# Tuning a nanobody against a DUF3253 protein

The target is a DUF3253 domain-containing protein from Alphaproteobacteria.

Target sequence: MSDEKKKTDDPIAIFILGELYGAENAVSPDALARAYYKPRAKKEDRPDAWRKYLPAVRQQALHLARTGRINIIRKGEVADPNAPIKGLFKLVIA

The binder is a 125-residue nanobody, with numbering that runs sequentially along the chain instead of following an antibody scheme.

Starting sequence: EVQLLESGGGEVQPGGSLRLSCAASGFTIDSFTMSWYRQAPGKQREWVSTINVLGNKYYAESVKGRFTISRDNAKNTLYLQMSSLRAEDTAVYYCAKGDPDNYFIILGEIGYDYWGQGTLVTVKP

Computed backbone of the complex, before any changes:
């Protein structure tokens, strides 16, 4: 990711920013993946079909955190976005 | 085909209440950010309120505490409950559907791909 226009053009990054803007509480990647999935759901989908968006949501969240647009919250603390982030985390606007 | 149809406008006395409705078709309203805008005669259209996909609600300072945005997913309908209405609330009210690929609250109107035709609210002097 080499410039700001590429990041603002990614649909999932745009979605993450819009859902986090002004949010009162930190939001999980699961909630974002489910919400991103909703307009794309198909009638015959399995109950867990939303999970296909989790890798992209996590990737875009990490990218947004590394560029200072959001913070990753782990165990109640702001995580270093340049370190490996494993386990559960939530997201807030920076 | 995406369509948004506002209703519930009318004439009301100062201090009165109205509930605006926006019936959506061609999409599921809880899957997109939805907003209300308004345009008074001779003025630019201004943002009033937003509800995002996760259900967070936002209000312009001029309407905060008086207006409530909500949605009924079973009826696929967006609402704006207006109370303590004032003369400056007189406007045509529009609902707008967010484009999830380009929408940011910080981008204003540019992030909305479909708009209704509007419903007129007149607050009498």
């Amino acid at each position: 990711m080499s410039d700001e226009k590429k990041k603002t053009d990614d649909p999932i990054a745009i979605f993450i920013l819009g859902e986090l803007y002004g949010a009162e509480n930190a939001v999980s990647p699961d909630a974002l993946a489910r919400a991103y999935y909703k307009p794309r759901a198909k009638k015959e989908d399995r109950p867990d079909a939303w999970r296909k968006y989790l890798p992209a949501v996590r990737q875009q969240a990490l990218h947004l955190a590394r560029t200072g647009r959001i913070n990753i919250i782990r165990k109640g603390e702001v995580a270093d976005p340049n370190a490996p982030i494993k386990g559960l985390f939530k997201l807030v606007i920076a | 085909e995406v369509q948004l149809l506002e209703s519930g406008g009318g004439e009301v006395q100062p201090g009165g209440s109205l509930r605006l409705s926006c019936a959506a078709s061609g999409f599921t309203i809880d899957s997109f950010t939805m907003s209300w805008y308004r345009q008074a005669p001779g003025k630019q259209r201004e943002w009033v309120s937003t509800i995002n996909v996760l259900g967070n609600k936002y209000y312009a300072e001029s309407v905060k505490g008086r207006f409530t945005i909500s949605r009924d997913n079973a009826k696929n309908t967006l609402y704006l409950q207006m109370s303590s209405l004032r003369a400056e609330d007189t406007a045509v009210y529009y609902c707008a559907k967010g484009d999830p690929d380009n929408y940011f609250i910080i981008l204003g109107e540019i992030g909305y791909d479909y708009w209704g035709q509007g419903t007129l609210v007149t607050v009498k002097p």

The site on the target includes a helical stretch bearing I14, F15, G18 and E19, a loop with Y21, G22, A23 and V27, and further helical surface from A31 to R40. Structures and outcomes here are all computed rather than measured, so read every binding effect as a prediction. Each candidate is built from the best design so far, the incumbent, and compared with it.

## CDR2, CDR3 and the surface around target E19

The first candidate combines N56R and I105M. In CDR2, N56 rests against target A23, while I105 in CDR3 only grazes target G18. Our model suggests that the pair hinders recognition of the target. The binder can no longer be placed reliably, and neither swap can be singled out as the cause.

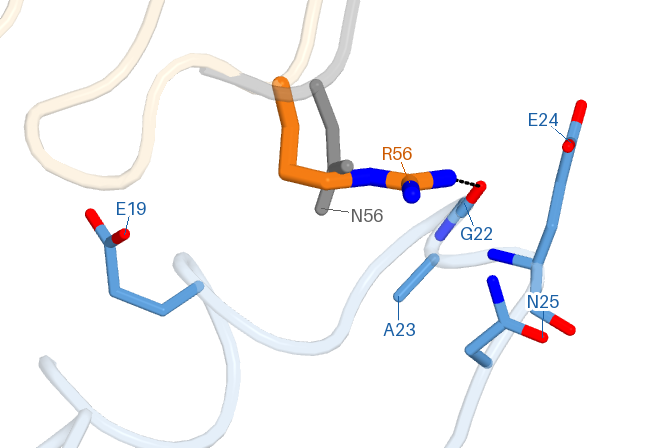
Binder swap N56R, with the old side chain in gray, the new one in orange, and target residues including E19, G22 and A23 in blue. These views use one predicted model apiece and draw its polar contacts as dashes; the discussion ignores those that don't recur across predictions.

Next come N52H and I105Y. N52 lies against target E19 and hydrogen-bonds to its backbone, whereas I105 has just its faint contact with target G18. The predicted consequence is preserved binding. H52 stays against target E19 and bonds to the backbone of G18, while Y105 merely brushes E19. One backbone bond may be standing in for another. Without a gain, the incumbent stays.

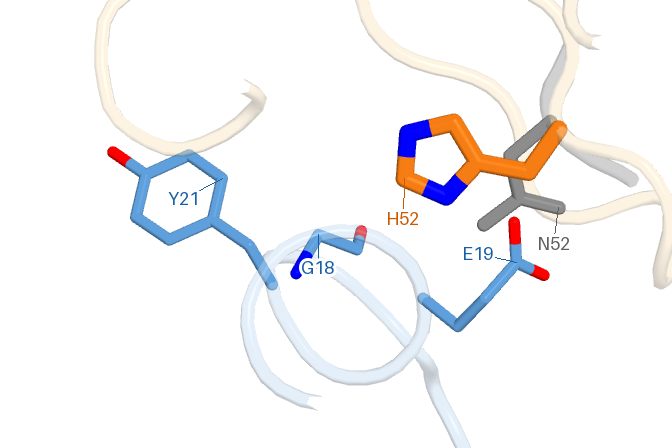
Binder swap N52H beside target G18, E19 and Y21.

Y103W enlarges a CDR3 aromatic that hardly reaches target I14. In the model, this swap seems inconsequential for binding. W103 skims target I14 and G18, and binder F104 gains contact with G18. The larger ring probably buries too little surface to matter.

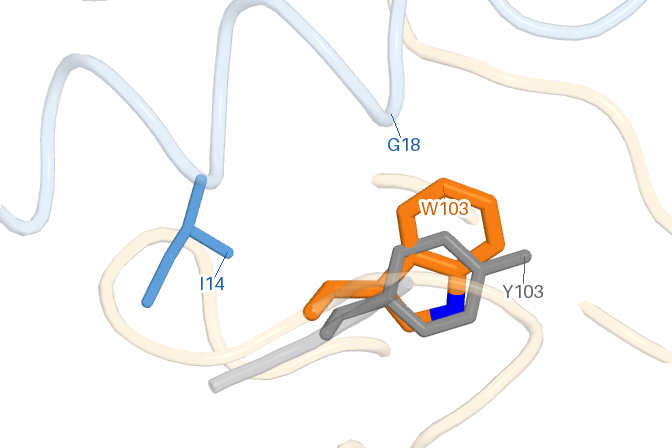
Binder swap Y103W near target I14 and G18.

L54N and F104N make two hydrophobic side chains polar. L54 nestles among target E19, V27, A31 and A35, with its backbone hydrogen-bonded to E19, and F104 leans on target I14. The predicted effect on binding is strongly negative. No dependable arrangement of the complex emerges. Lost hydrophobic burial is a plausible cause, though each swap's share is unknown.

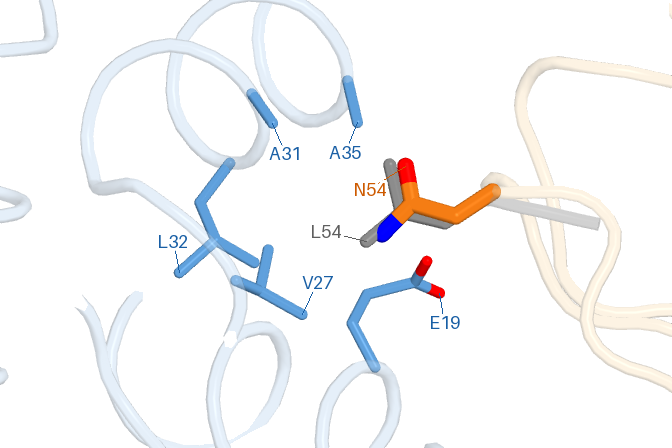
Binder swap L54N, laid onto the earlier design's pose, among target E19, V27, A31 and A35.

## The flanks at target K38 and A23

S31M lengthens a small CDR1 residue that sits against target K38 and P39. Our model suggests that it hinders recognition. The binder's placement becomes uncertain, perhaps because a long, nonpolar methionine fits poorly in this spot beside a charged residue.

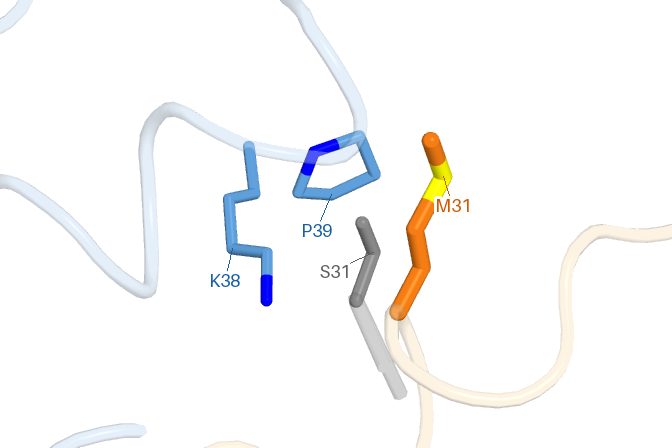
Binder swap S31M beside target K38 and P39.

N56L trades the amide next to target A23 for a hydrophobic group of similar size. The computed consequence is weakened binding. There is no trustworthy structure to inspect, but leucine may be a poor neighbor for the polar backbone of the target's loop.

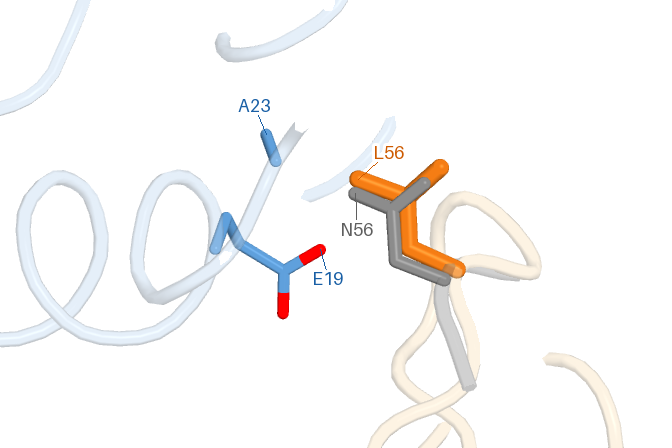
Binder swap N56L near target E19 and A23.

## The CDR loops along the target's helices

P100Y and I105M alter CDR3 residues that lightly touch target R40 and G18, respectively. Placed in the incumbent, they seem unfavorable to predicted binding. The model settles on no clear placement. Losing proline's rigidity could unsettle the loop, but I105M is never tried alone and may contribute.

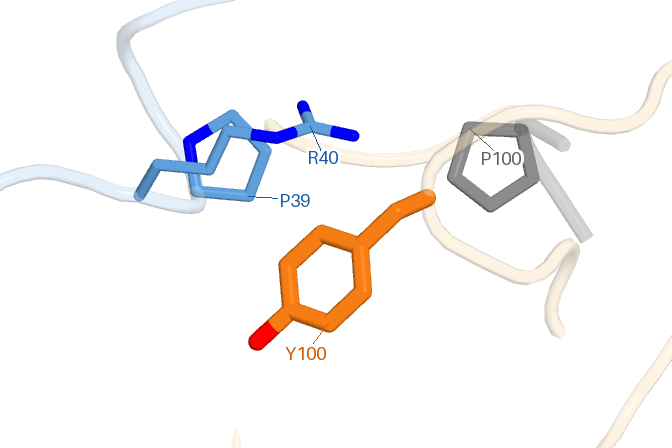
Binder swap P100Y beside target P39 and R40.

I105F puts an aromatic ring where isoleucine grazes target G18. Its modelled effect on binding is neutral. F105 reaches target Y21, but binder F104 loses its hold on target I14, so the gain and the loss may cancel.

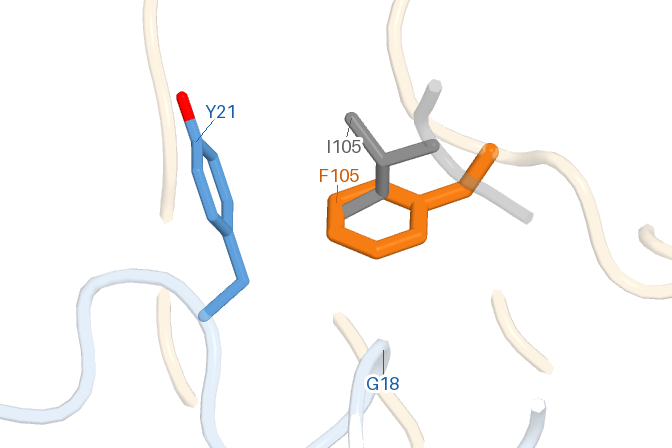
Binder swap I105F near target G18 and Y21, with the old binder laid onto the new pose.

N52H now appears with L54K. Both original residues hydrogen-bond with target E19, and L54 also covers target V27, A31 and A35. Our model suggests that this candidate severely hinders recognition. Its contacts cannot be read with confidence. Since N52H is tolerated alongside I105Y, suspicion falls on lysine, whose charge would be costly to bury against a nonpolar patch.

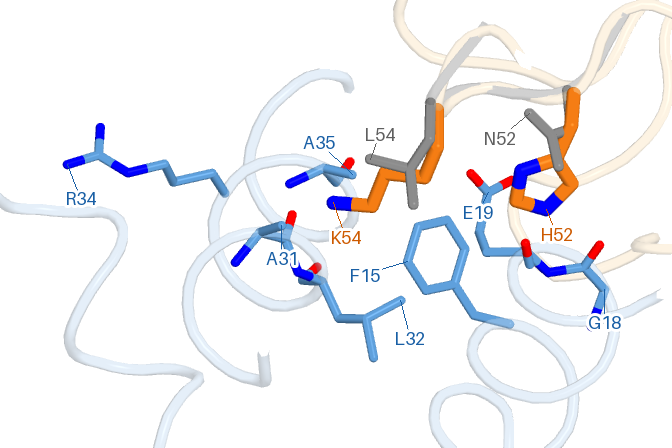
Binder swaps L54K and N52H, laid onto the earlier design's pose, near target G18, E19, A31 and A35.

I105R brings a positive charge to the position that skirts target G18. The expected consequence is preserved binding. R105 makes only glancing contact with target K7 and I14, and binder F104 again loosens from I14. Tolerance of both rings and a charge suggests that position 105 is peripheral.

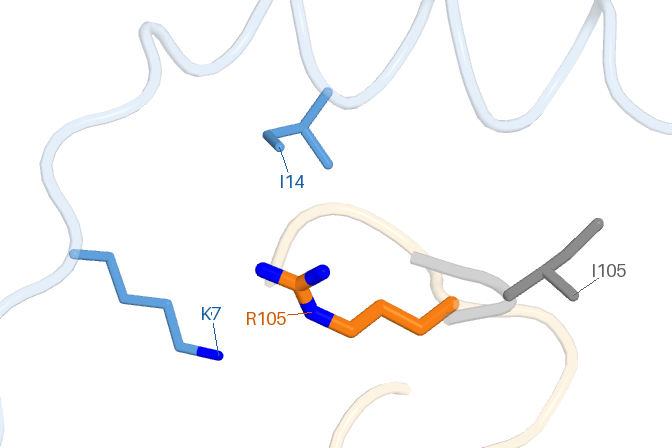
Binder swap I105R near target K7 and I14, with the old binder laid onto the new pose.

S31D places an acid where serine meets target K38 and P39. In the incumbent, it seems inconsequential for predicted binding. D31 forms a salt bridge with target K38 but gives up P39. Hydrogen bonds also appear from the backbone of binder D30 to target K38, and from binder Y58 to the backbone of target G18. These polar links may only repay the cost of displacing water.

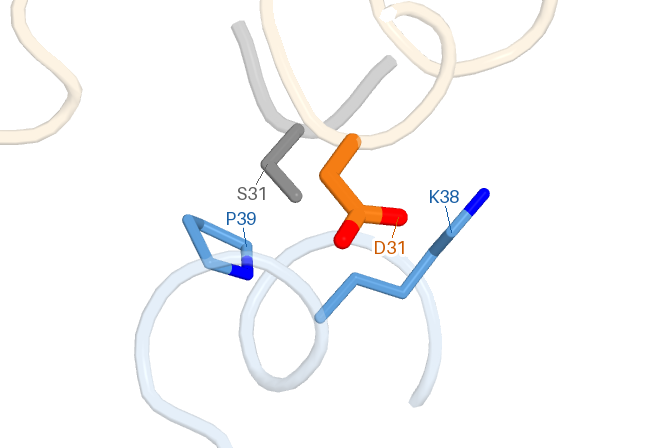
Binder swap S31D beside target K38 and P39.

V53I and I105T come together. V53 touches target A35 and bonds through its backbone to E19, while I105 sits at the fringe of target G18. The predicted effect on binding is strongly positive, and this candidate becomes the incumbent. I53 keeps valine's contacts and extends to target F15 and P39, whereas T105 only brushes target I14. Binder N52 gains a bond to the backbone of target G18, and binder F104 eases away from I14. Isoleucine's extra carbon plausibly fills a hydrophobic gap between the helices, although no candidate separates the two swaps.

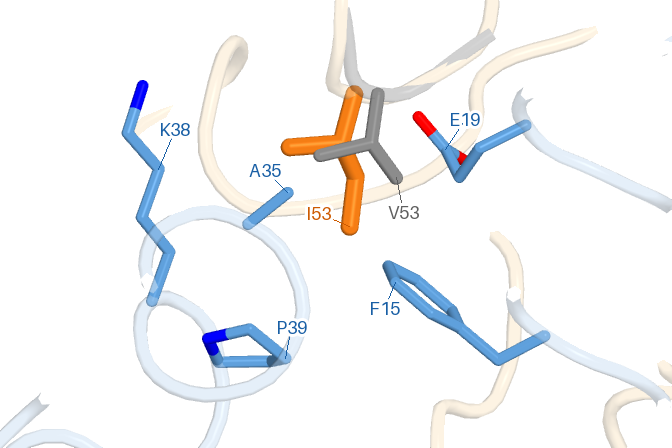
Binder swap V53I among target F15, E19, A35 and P39.

## Target Y21, P39 and the patch between them

N56G removes a side chain that, in this incumbent, touches target A23 and hydrogen-bonds to the backbone of E19. Our model suggests that the swap enhances recognition, so it is carried forward. G56 just skims target G22 and A23, and binder Y58 settles against target G18. Meanwhile, binder L54 loses target V27, and binder D101 loses its salt bridge to target R40. These contacts do not explain the gain. Glycine may let CDR2 adopt a more relaxed turn, which leucine or arginine could not offer.

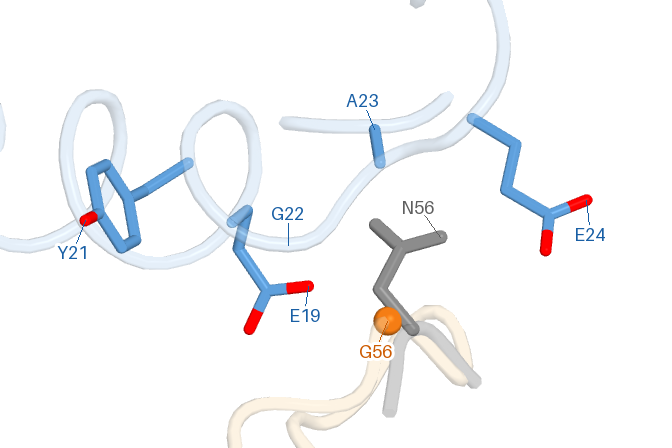
Binder swap N56G beside target E19, G22 and A23.

P100W replaces a proline that now rests on target P39 and makes a backbone hydrogen bond to R40. The predicted consequence is greatly weakened binding. W100 keeps the bond and contacts both target residues, but binder I53 parts from target F15. The bulky ring may wedge the binder out of its close fit.

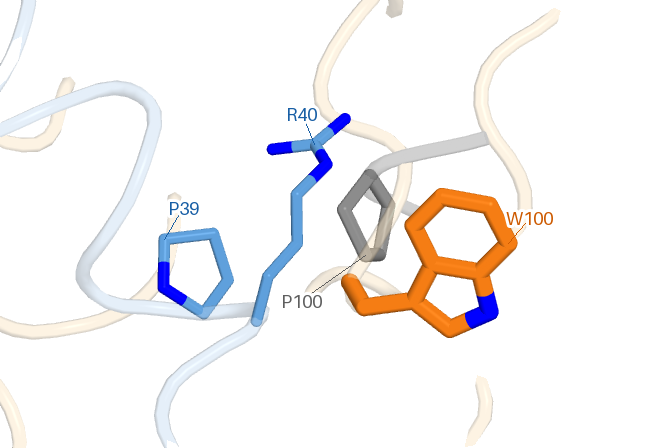
Binder swap P100W beside target P39 and R40.

Another candidate pairs Y58H with P100W. Y58 lies over target G18, Y21 and G22 and bonds to the backbone of G18, while P100 meets target P39 and R40. Together the swaps seem highly unfavorable to modelled binding. H58 retains only target Y21, and W100 only target R40. Binder Y103 gains a hydrogen bond to target E19, but binder I53 again loses target F15. Tryptophan alone could account for the drop, so histidine's effect is unclear.

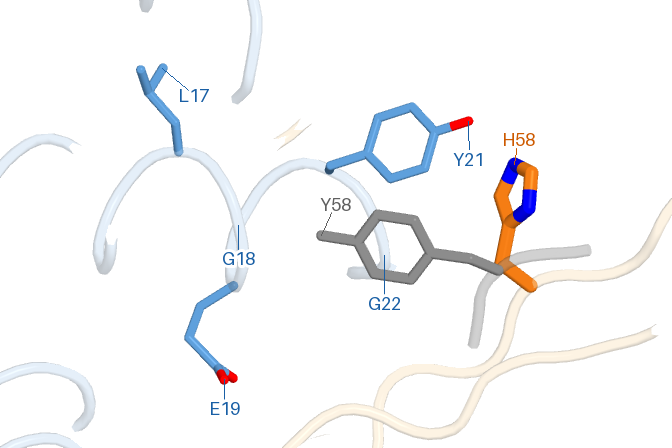
Binder swap Y58H near target G18, Y21 and G22.

L54R changes the leucine that lies against target E19 and A35 and bonds to E19 through its backbone. The computed effect on binding is strongly negative. R54 keeps those contacts and even reaches target V27, so lost contact is not the explanation. As with the candidates carrying asparagine or lysine here, the likely cost is a polar group in a hydrophobic site, despite the acidic target E19 nearby.

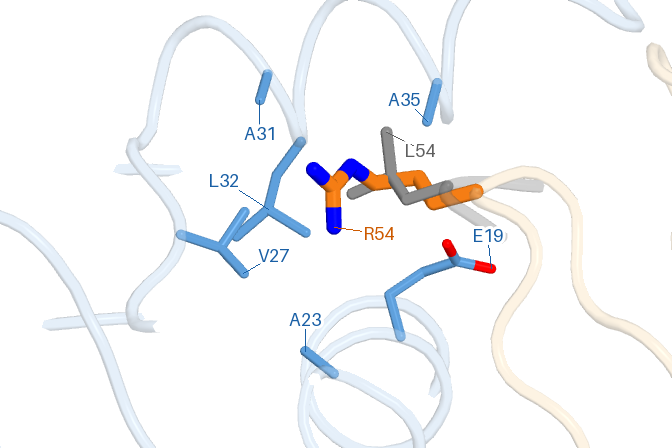
Binder swap L54R among target E19, V27, L32 and A35.

N52S and Y58V shrink two CDR2 side chains. N52 touches target E19 and bonds to the backbones of G18 and E19, while Y58 covers target G18, Y21 and G22 and also bonds to the G18 backbone. Our model suggests that the pair enhances recognition, and both swaps join the incumbent. S52 touches and hydrogen-bonds to target E19, V58 stays against target Y21, and binder L54 now reaches target L32. Smaller residues may let CDR2 seat more snugly, though neither swap can be credited alone.

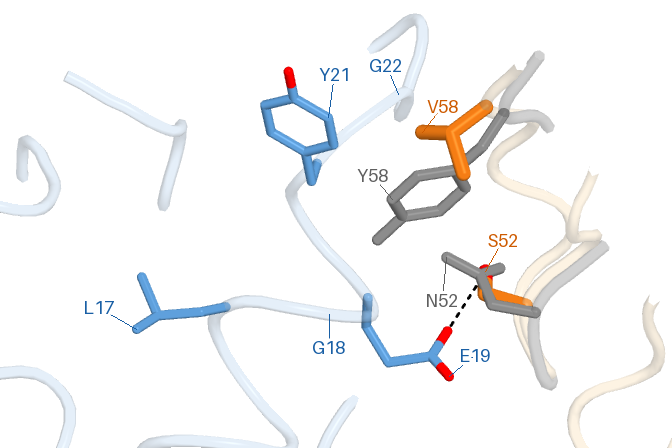
Binder swaps Y58V and N52S beside target G18, E19, Y21 and G22.

P100T and F104V change the proline at target P39 and R40 and a ring that now scarcely meets target I14. The predicted consequence is weakened binding. T100 keeps the backbone bond to target R40 but loses P39, and V104 only grazes target G18. Every candidate lacking P100 fares worse, which hints that its shape or rigidity matters, though F104V may share the blame.

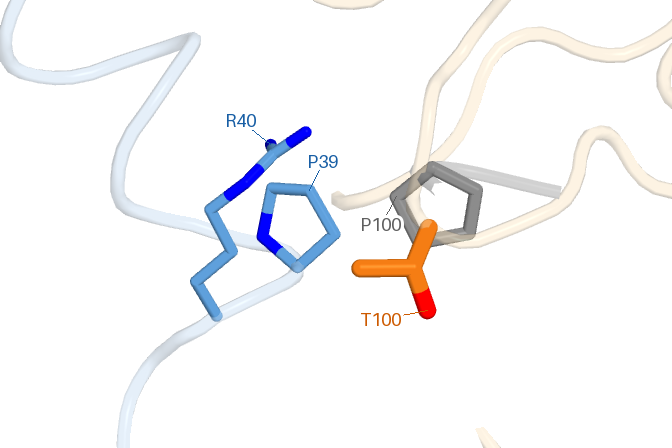
Binder swap P100T beside target P39 and R40.

## The interface as a whole

The best design carries N52S, V53I, N56G, Y58V and I105T. It is predicted to bind far better than the starting nanobody, and its interface is modelled with confidence.

Final sequence: EVQLLESGGGEVQPGGSLRLSCAASGFTIDSFTMSWYRQAPGKQREWVSTISILGGKVYAESVKGRFTISRDNAKNTLYLQMSSLRAEDTAVYYCAKGDPDNYFTILGEIGYDYWGQGTLVTVKP

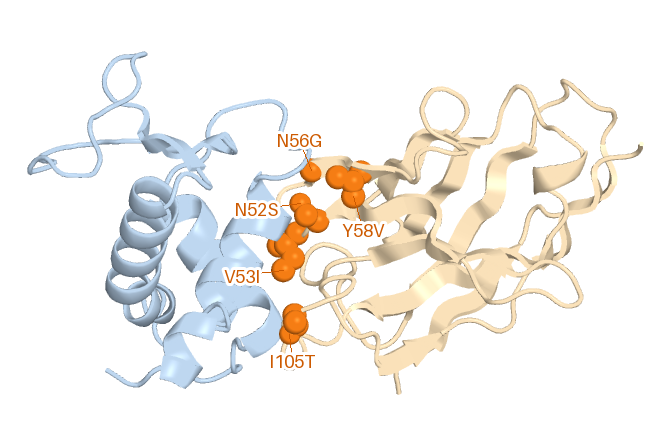
The final complex, with the target in pale blue, the binder in pale orange, and side chains that differ from the start as orange spheres.

The predictions favor an interface centered on CDR2. Binder positions 53 and 54 hold target E19 through backbone hydrogen bonds and do best with aliphatic side chains: isoleucine against target A35 and P39, and leucine against target A31, L32 and A35. Compact residues suit the surroundings, with glycine at 56 and, as a pair, serine at 52 for target E19 and valine at 58 for target Y21.

Outside CDR2, binder D30 forms a salt bridge with target K38, binder F32 and P100 rest on target P39, and binder Y103 meets target F15. The predictions favor keeping proline at 100 and a small polar residue at 31, while allowing variety at 105. They argue against polar or positively charged side chains at 54, tryptophan at 100, methionine at 31 and leucine at 56. On this target, they favor a close hydrophobic fit with small neighbors over extra contacts at the edges.